Effects of paired mutations in a helical minibinder on predicted engagement of an Arc-like DNA binding domain-containing protein

The surface covered by the binder was a helical stretch in the C-terminal half of the target, an Arc-like DNA binding domain-containing protein from Ancylobacter. The binder was a 93-residue minibinder with three helices.

Target sequence: MTKAPAPSDLADKVMLRLPTGMRDRLAAAARETGRSMNAEIVSRLEKSLDQFKTLEELVETVGTVNELWTMVEALQAKVDRHADILRDLGGRVGPEPHDD

Starting binder sequence: SIDLKAFKAEFDRRYDKIEAALDAKDGAKAVVLLQEMNDFFTDAIGDAADELKNNGPKMPKLERRAMRQFLESLEELDDKVEELIKKAKDLVN

This is the structural model for those sequences.
Amino acid sequence: MTKAPAPSDLADKVMLRLPTGMRDRLAAAARETGRSMNAEIVSRLEKSLDQFKTLEELVETVGTVNELWTMVEALQAKVDRHADILRDLGGRVGPEPHDD
Amino acid sequence: SIDLKAFKAEFDRRYDKIEAALDAKDGAKAVVLLQEMNDFFTDAIGDAADELKNNGPKMPKLERRAMRQFLESLEELDDKVEELIKKAKDLVN
């Protein structure tokens, strides 16, 4: 063996045939994110491979946030209703006569 | 995590009793029930603070922020209940 393998030969490699136009779209996306084309592709593959986990986590998080928000609104509305009742009673009633 | 369904059910039960006392113009009963609601909120504030302390680092950022806002809202609601206690005491006097 007269040559050591290049560093890129030590990584997992695959050759892909891309549909017409997809290479240009990936190149444009890489420019927008400031990454190399290889880094952009790897990033998108990583997100795709984890999308169930990420989507499940998103659904759970959105559900929890929505539940907390709904709880706060319900509590506030009810406490405000008590405040309205008390304000109405206090505003209409002076010292009560005991002869009544 | 906090059992929000159980919390809401207990809040609603206490709310209905307070509303009935206010509708009956029973200020002494309203004061007692409002003081009990204040204690209930104090316990819930403690539970929410413990949840953030113990599980906050493991929560997604959006959930952690929502839980902090919930805690702050409970504290604001507790302050409102304290004001209602004062108003209800004025009705007794």
């Amino acid at each position: 063996m007269t040559k050591a393998p290049a560093p890129s030969d030590l990584a997992d490699k695959v050759m892909l045939r891309l549909p017409t136009g997809m290479r240009d779209r990936l190149a444009a996306a890489a420019r927008e994110t400031g990454r190399s084309m290889n880094a952009e592709i790897v990033s998108r593959l990583e997100k795709s491979l984890d999308q169930f986990k990420t989507l499940e986590e998103l659904v759970e998080t959105v559900g929890t946030v929505n539940e907390l928000w709904t709880m706060v609104e319900a509590l506030q509305a009810k406490v405000d209703r008590h405040a309205d009742i008390l304000r109405d009673l206090g505003g209409r009633v002076g010292p009560e006569p005991h002869d009544d | 995590s906090i059992d929000l369904k159980a919390f809401k059910a207990e809040f609603d039960r206490r709310y209905d009793k307070i509303e009935a006392a206010l509708d009956a113009k029973d200020g002494a009963k309203a004061v007692v029930l409002l003081q009990e609601m204040n204690d209930f909120f104090t316990d819930a504030i403690g539970d929410a603070a413990d949840e953030l302390k113990n599980n906050g680092p493991k929560m997604p950022k959006l959930e952690r922020r929502a839980m902090r806002q919930f805690l702050e809202s409970l504290e604001e609601l507790d302050d409102k209940v304290e004001e209602l206690i004062k108003k209800a005491k004025d009705l007794v006097n």

The covered surface ran from target Thr61 to Gly90. Its first part was largely nonpolar, with Val65, Leu68, Met71, Val72 and Leu75 exposed to the binder. Further along, charged and polar residues (Lys78, Asp80, Arg81, His82 and Arg87) were interspersed with Val79, Ala83, Ile85, Leu86 and Leu89. Structures and changes in binding alike were computed, and nothing was measured in the laboratory. Each mutant was compared with the parent sequence, meaning the best design up to that point. The starting binder could not be placed on the target with confidence, so its residues are described first by position and chemistry, without assigned contacts.

The first mutant carried Glu63→Asp + Ala66→Leu, both in binder helix 3. Neither original residue had a contact that could be assigned. Under these mutations, the affinity of the binder was predicted to move downward, and the parent sequence was retained. The mutant could not be placed reliably either. Glu63→Asp kept the negative charge on a shorter side chain, whereas Ala66→Leu added considerable bulk; either may have contributed.

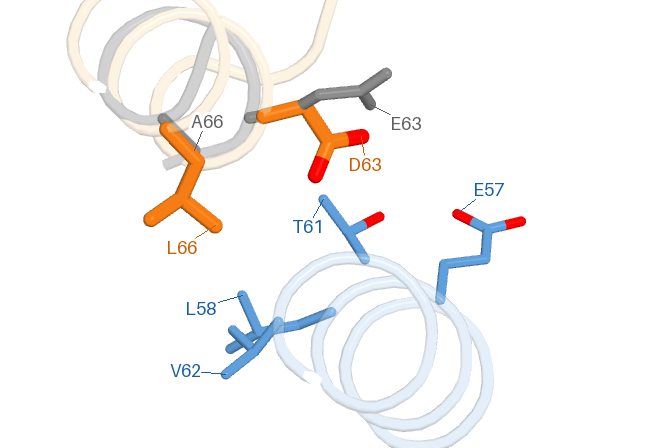
Close-up of Glu63→Asp and Ala66→Leu, with the old side chains in gray, the new ones in orange and target residues Glu57, Leu58, Thr61 and Val62 in blue; the old binder is laid onto the new pose. The close-ups each come from a single predicted structure, whose polar contacts are dashed; a bond that most other predictions lack is treated as absent in the text.

Tyr15→His + Leu22→Arg altered two positions in binder helix 1, again without dependable contacts for the original side chains. The mutant was classified, by prediction, as affinity-reducing, and the parent sequence was unchanged. No reliable contacts emerged for His15 or Arg22. Replacing nonpolar Leu22 with a charged residue was a plausible cost, although the pair did not isolate it.

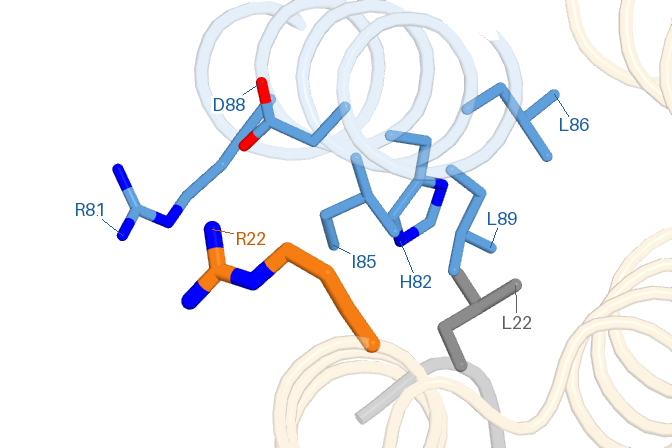
Close-up of Leu22→Arg beside target residues Arg81, His82, Ile85, Leu86, Asp88 and Leu89.

Asp12→Ser + Glu63→Asp combined a change in helix 1 with a second test of the shorter acid in helix 3. What Asp12 and Glu63 touched in the parent sequence was unresolved. The predicted effect on target engagement was a reduction relative to the parent sequence, which was kept. The new pose was also uncertain. Asp12→Ser removed a negative charge, which may have mattered, but the contacts did not show how.

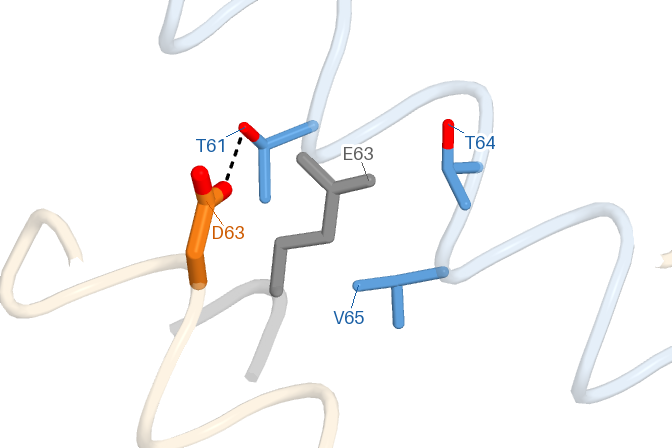
Close-up of Glu63→Asp beside target residues Thr61, Thr64 and Val65.

Tyr15→His + Glu63→Lys returned to position 15 in helix 1 and reversed the charge at position 63 in helix 3. The partners of the original residues remained undetermined. One would expect this variant to bind the target about as tightly as the parent sequence, which was not replaced. His15 and Lys63 gained no contacts that could be trusted. Since Tyr15→His was tolerated in this pairing, Leu22→Arg became the likelier source of the earlier predicted loss.

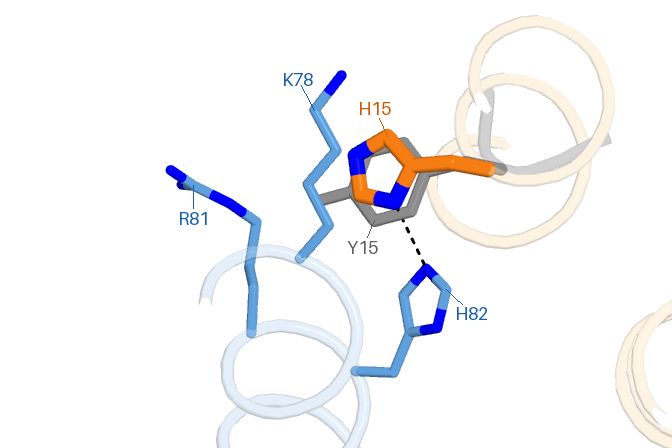
Close-up of Tyr15→His beside target residues Lys78, Arg81 and His82.

Leu4→Lys + Ala66→Tyr placed a charge near the start of helix 1 and a large aromatic ring in helix 3. The model gave no trustworthy contacts for Leu4 or Ala66. With these mutations, the binder likely ranked below the parent sequence, which was carried forward again. The contacts of Lys4 and Tyr66 were equally unclear. Loss of a nonpolar side chain at position 4 and added bulk at position 66 were both possible causes.

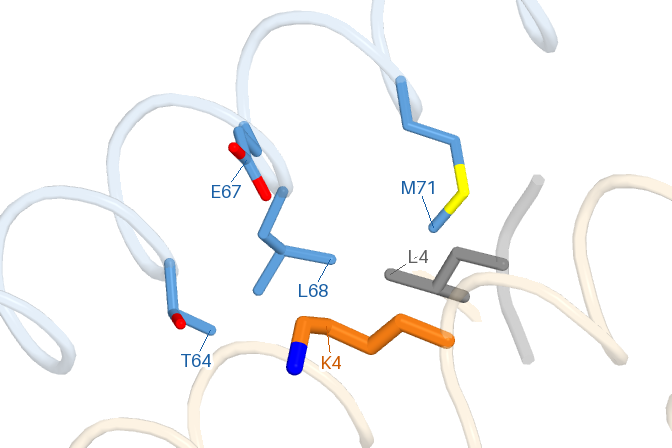
Close-up of Leu4→Lys beside target residues Thr64, Glu67, Leu68 and Met71.

In Glu19→Phe + Leu74→Lys, an acid in helix 1 became aromatic and a nonpolar residue in helix 3 became charged. The original interactions of both were unknown. The predicted affinity moved downward, so neither mutation was adopted. No dependable pose accompanied the change. The two substitutions exchanged charged and nonpolar character in opposite directions, and either exchange might have been unfavorable.

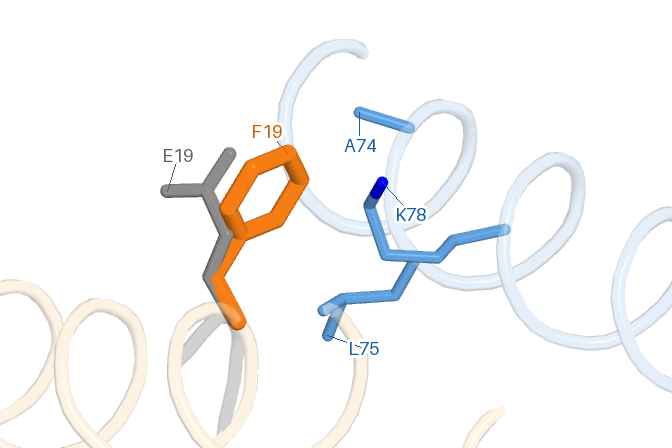
Close-up of Glu19→Phe beside target residues Ala74, Leu75 and Lys78, with the old binder laid onto the new pose.

Lys8→Asn + Leu77→Gly shortened a basic residue in helix 1 and removed a whole side chain in helix 3. Contacts of the original pair could not be read with confidence. This mutant was predicted to be affinity-reducing, and the parent sequence stood. Its own contacts were no clearer. Glycine offers no nonpolar side chain and is generally unfavorable within a helix, which may explain part of the loss.

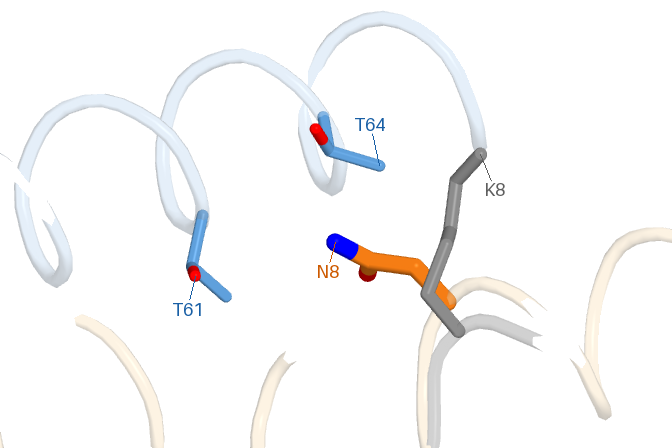
Close-up of Lys8→Asn beside target residues Thr61 and Thr64, with the old binder laid onto the new pose.

Phe11→Gln + Leu84→Phe exchanged an aromatic residue for a polar one in helix 1 and introduced an aromatic ring in helix 3. Neither Phe11 nor Leu84 had an established partner. Target engagement was predicted to be reduced relative to the parent sequence, which was retained. No firm contacts appeared for Gln11 or Phe84. Loss of the nonpolar ring at position 11 was one possible reason, but the larger residue at position 84 could not be excluded.

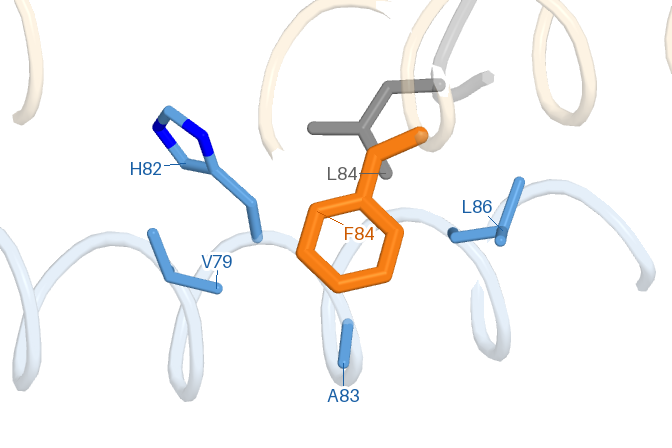
Close-up of Leu84→Phe beside target residues Val79, His82, Ala83 and Leu86.

Ile18→Ala + Leu91→Phe trimmed a nonpolar side chain in helix 1 and enlarged another near the end of helix 3. Their roles at the interface were not defined by the model. One would expect the variant to bind the target more weakly than the parent sequence, which remained in use. The altered residues could not be assigned partners. The smaller nonpolar surface of Ala18 may have been responsible, with Phe91 an alternative.

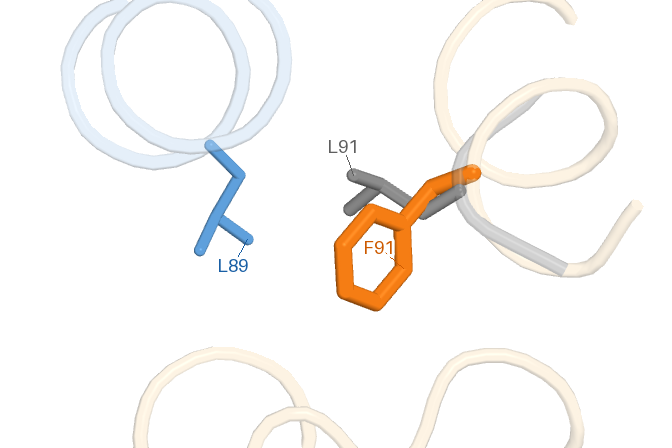
Close-up of Leu91→Phe beside target residue Leu89, with the old binder laid onto the new pose.

Lys25→Ile + Leu91→Phe retested the aromatic residue at position 91 alongside a charge-to-nonpolar change in a loop. The previous contacts of Lys25 and Leu91 were not known. The binder likely ranked alongside the parent sequence, and neither mutation was carried forward. The new pose gave no firmer view. Because Phe91 was tolerated here, the earlier predicted loss more likely came from Ile18→Ala.

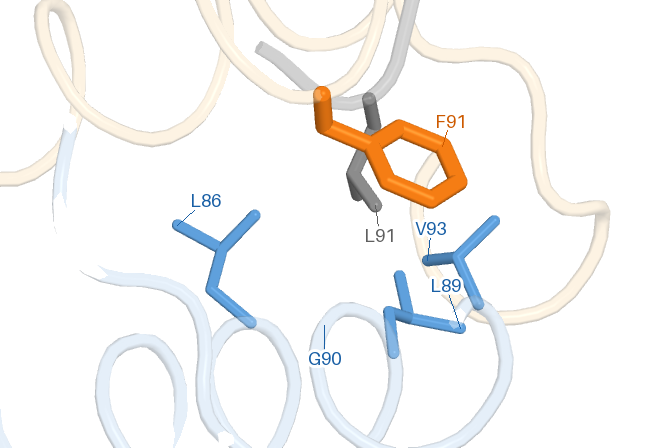
Close-up of Leu91→Phe beside target residues Leu86, Leu89, Gly90 and Val93.

Leu77→Trp + Ala88→Tyr put two large aromatic residues into helix 3. No original contact was defined at either site. Under these mutations, the predicted affinity moved downward, and the parent sequence persisted. The model did not settle where Trp77 or Tyr88 would lie. Crowding by the added bulk was a reasonable inference; at position 77, glycine and tryptophan had now both appeared in weaker predicted binders.

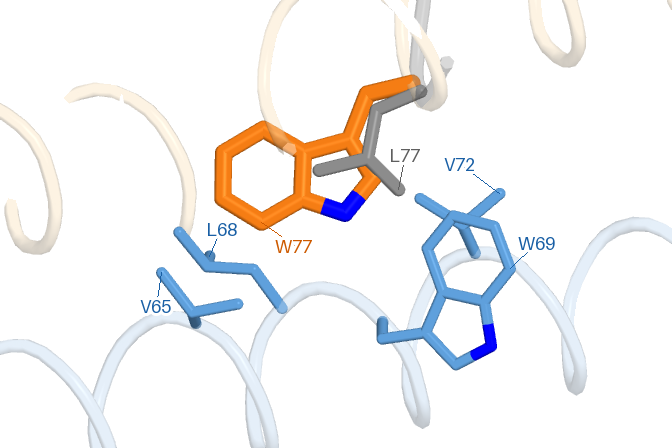
Close-up of Leu77→Trp beside target residues Val65, Leu68, Trp69 and Val72, with the old binder laid onto the new pose.

Phe7→Trp + Lys87→Asp exchanged one aromatic residue for another in helix 1 and reversed a charge in helix 3. The original contacts were indeterminate. The mutant was classified, by prediction, as affinity-neutral, so the parent sequence was not updated. Trp7 and Asp87 also lacked dependable contacts. Retention of aromatic character at position 7 may have helped limit any change.

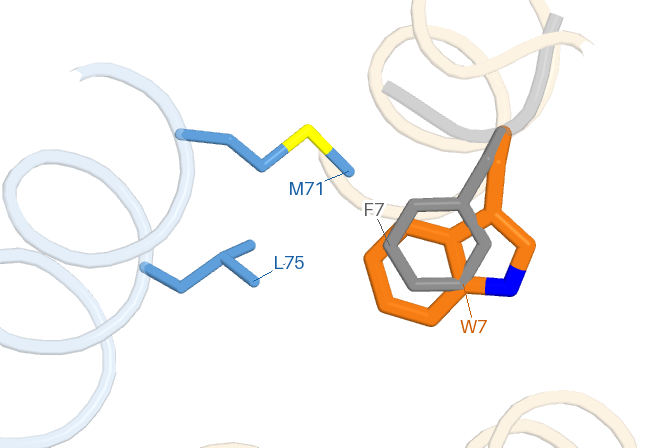
Close-up of Phe7→Trp beside target residues Met71 and Leu75.

Asp12→Asn + Leu74→Phe neutralized an acid in helix 1 and enlarged a nonpolar residue in helix 3. Nothing firm could be said about the original contacts. The predicted effect was reduced engagement relative to the parent sequence, which was kept. The mutant's pose was likewise unreliable. Loss of the Asp12 charge was a possible cause, consistent with the earlier serine variant, but Phe74 was an equally open explanation.

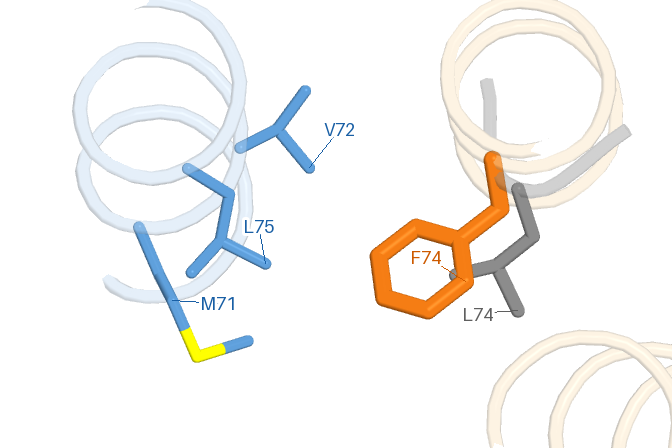
Close-up of Leu74→Phe beside target residues Met71, Val72 and Leu75, with the old binder laid onto the new pose.

Phe11→Lys + Leu84→Tyr introduced a basic residue in helix 1 and an aromatic one with a hydroxyl group in helix 3. The parent sequence still offered no interpretable contacts at these sites. One would expect the variant to bind about as tightly as its parent, which was retained. No contacts could be assigned afterward, and they therefore did not explain why this pair fared better than Gln11 with Phe84.

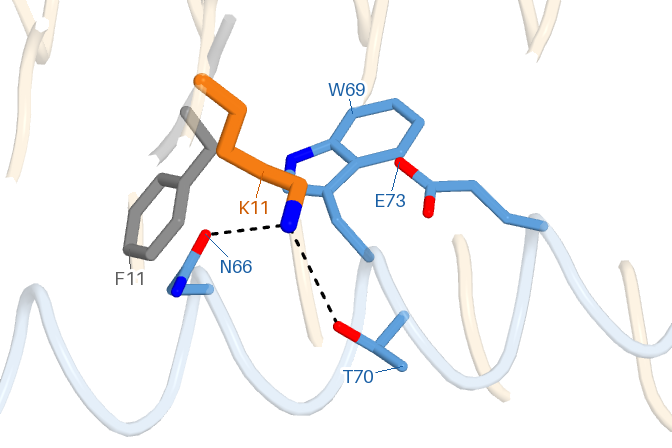
Close-up of Phe11→Lys beside target residues Asn66, Trp69, Thr70 and Glu73, with the old binder laid onto the new pose.

Phe70→Tyr + Leu84→Asn added a hydroxyl group to one aromatic residue in helix 3 and replaced a nonpolar residue in the same helix with a polar amide. The contacts of Phe70 and Leu84 were unresolved. With these mutations, the binder likely ranked far above the parent sequence, and the double mutant became the new parent. A confident pose now emerged. Tyr70 lay against target Leu68, Met71 and Val72, while the Asn84 side chain hydrogen-bonded to the backbone of target Val79 and contacted Ala83 and Leu86. The polar contact may have contributed, but the pair did not separate the two effects.

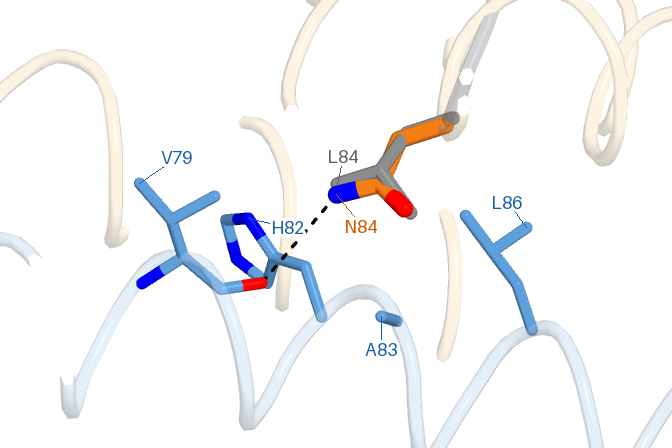
Close-up of Leu84→Asn beside target residues Val79, His82, Ala83 and Leu86, with the old binder laid onto the new pose.

Val81→Ile + Asn84→Ile was built on this new parent. In helix 3, Val81 touched target Val79, and Asn84 made the hydrogen bond and contacts just described. The predicted affinity moved sharply downward, and both mutations were discarded. The confident pose was lost, leaving no contacts to assign to either isoleucine. Isoleucine cannot form a side-chain hydrogen bond, so loss of the Asn84 interaction was a likely contributor, although Val81→Ile was changed at the same time.

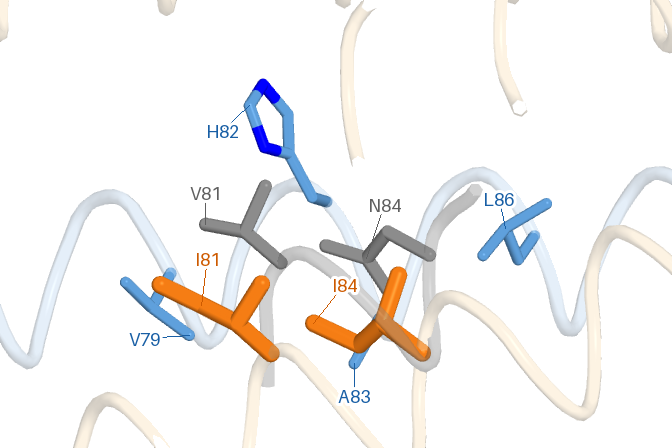
Close-up of Val81→Ile and Asn84→Ile beside target residues Val79, His82, Ala83 and Leu86.

Glu63→Lys + Asn84→Ile tested the same change at position 84 with a different partner. Glu63 contacted target Thr64, and Asn84 again bonded to the Val79 backbone while touching Ala83 and Leu86. The mutant was predicted to be strongly affinity-reducing, and the parent sequence was preserved. Lys63 still contacted Thr64, and Ile84 still contacted Ala83 and Leu86, but the hydrogen bond was gone. Binder Ala88 gained a contact with Leu86. The missing polar interaction was the most apparent explanation, though the charge reversal at position 63 could also have contributed.

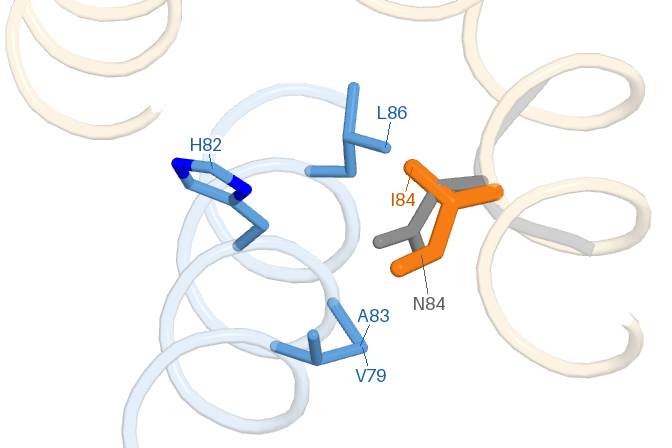
Close-up of Asn84→Ile beside target residues Val79, His82, Ala83 and Leu86.

Tyr15→Val + Ala48→Val replaced an aromatic residue in helix 1 and slightly enlarged a residue in helix 2. Tyr15 lay against target Lys78 and His82, and its backbone hydrogen-bonded to His82; Ala48 had no lasting contact with the target. Target engagement was predicted to be improved relative to the parent sequence, and both mutations were adopted. Val15 kept its side-chain contacts with Lys78 and His82 but not the backbone bond, and Val48 remained without a steady contact. Elsewhere, binder Glu19 gained a hydrogen bond and packing with His82, while the Asp12 salt bridge with Lys78, a Phe11 contact with Val79 and the proximity of Lys8 to Lys78 were lost. These mixed changes did not clearly explain the gain.

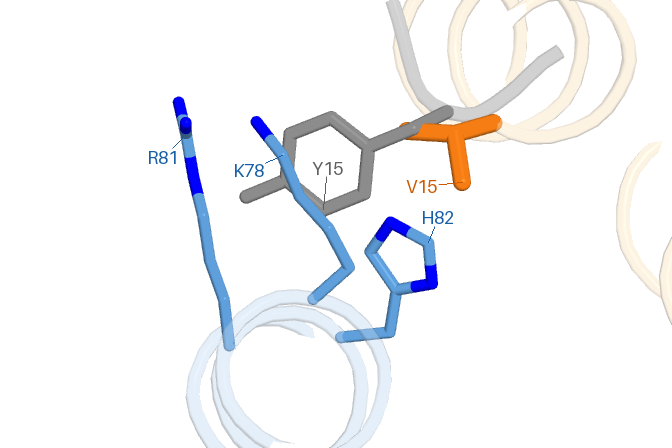
Close-up of Tyr15→Val beside target residues Lys78, Arg81 and His82.

The best predicted design overall therefore combined Tyr15→Val, Ala48→Val, Phe70→Tyr and Leu84→Asn, and its computed interface was confident.

Final binder sequence: SIDLKAFKAEFDRRVDKIEAALDAKDGAKAVVLLQEMNDFFTDAIGDVADELKNNGPKMPKLERRAMRQYLESLEELDDKVEENIKKAKDLVN

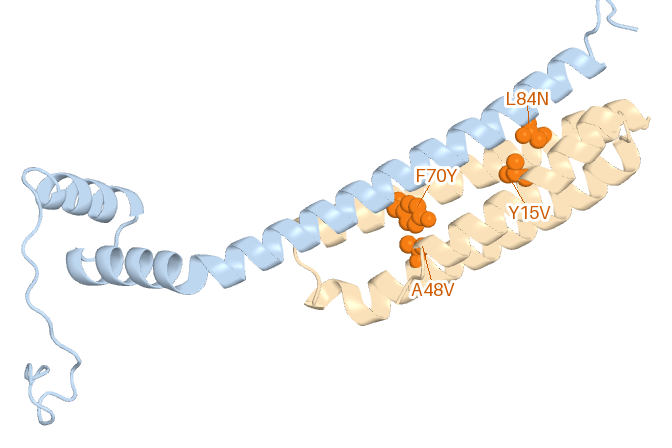
The whole final complex, with the target in pale blue, the binder in pale orange and the side chains that differ from the starting binder as orange spheres.

Taken together, the predictions favored a binder that presents helices 1 and 3 to this surface. From helix 1, nonpolar residues suited the target's nonpolar patches: Leu4 met Glu67, Leu68 and Met71; Phe7 met Met71 and Leu75; and Leu22 met His82, Ile85 and Leu86. Position 15 accommodated a compact nonpolar valine against Lys78 and His82. An acid at position 19 matched its setting, where Glu19 formed a salt bridge with Arg81 and a hydrogen bond with His82.

From helix 3, an aromatic residue at position 70 suited Leu68, Met71 and Val72, although the separate value of the tyrosine hydroxyl was not tested. Position 84 was the clearest case for a polar side chain able to reach the Val79 backbone: both replacements of Asn84 with isoleucine were predicted to be far weaker, even when the neighboring nonpolar contacts survived. Lys80 also formed a salt bridge with target Asp80.

The predictions advised against losing the polar side chain at position 84, and more tentatively against a charge at positions 4 or 22, bulky replacements of Ala66, and either glycine or tryptophan at position 77. These cautions remain provisional because every mutation was tested alongside another, and many were tried before a confident pose existed.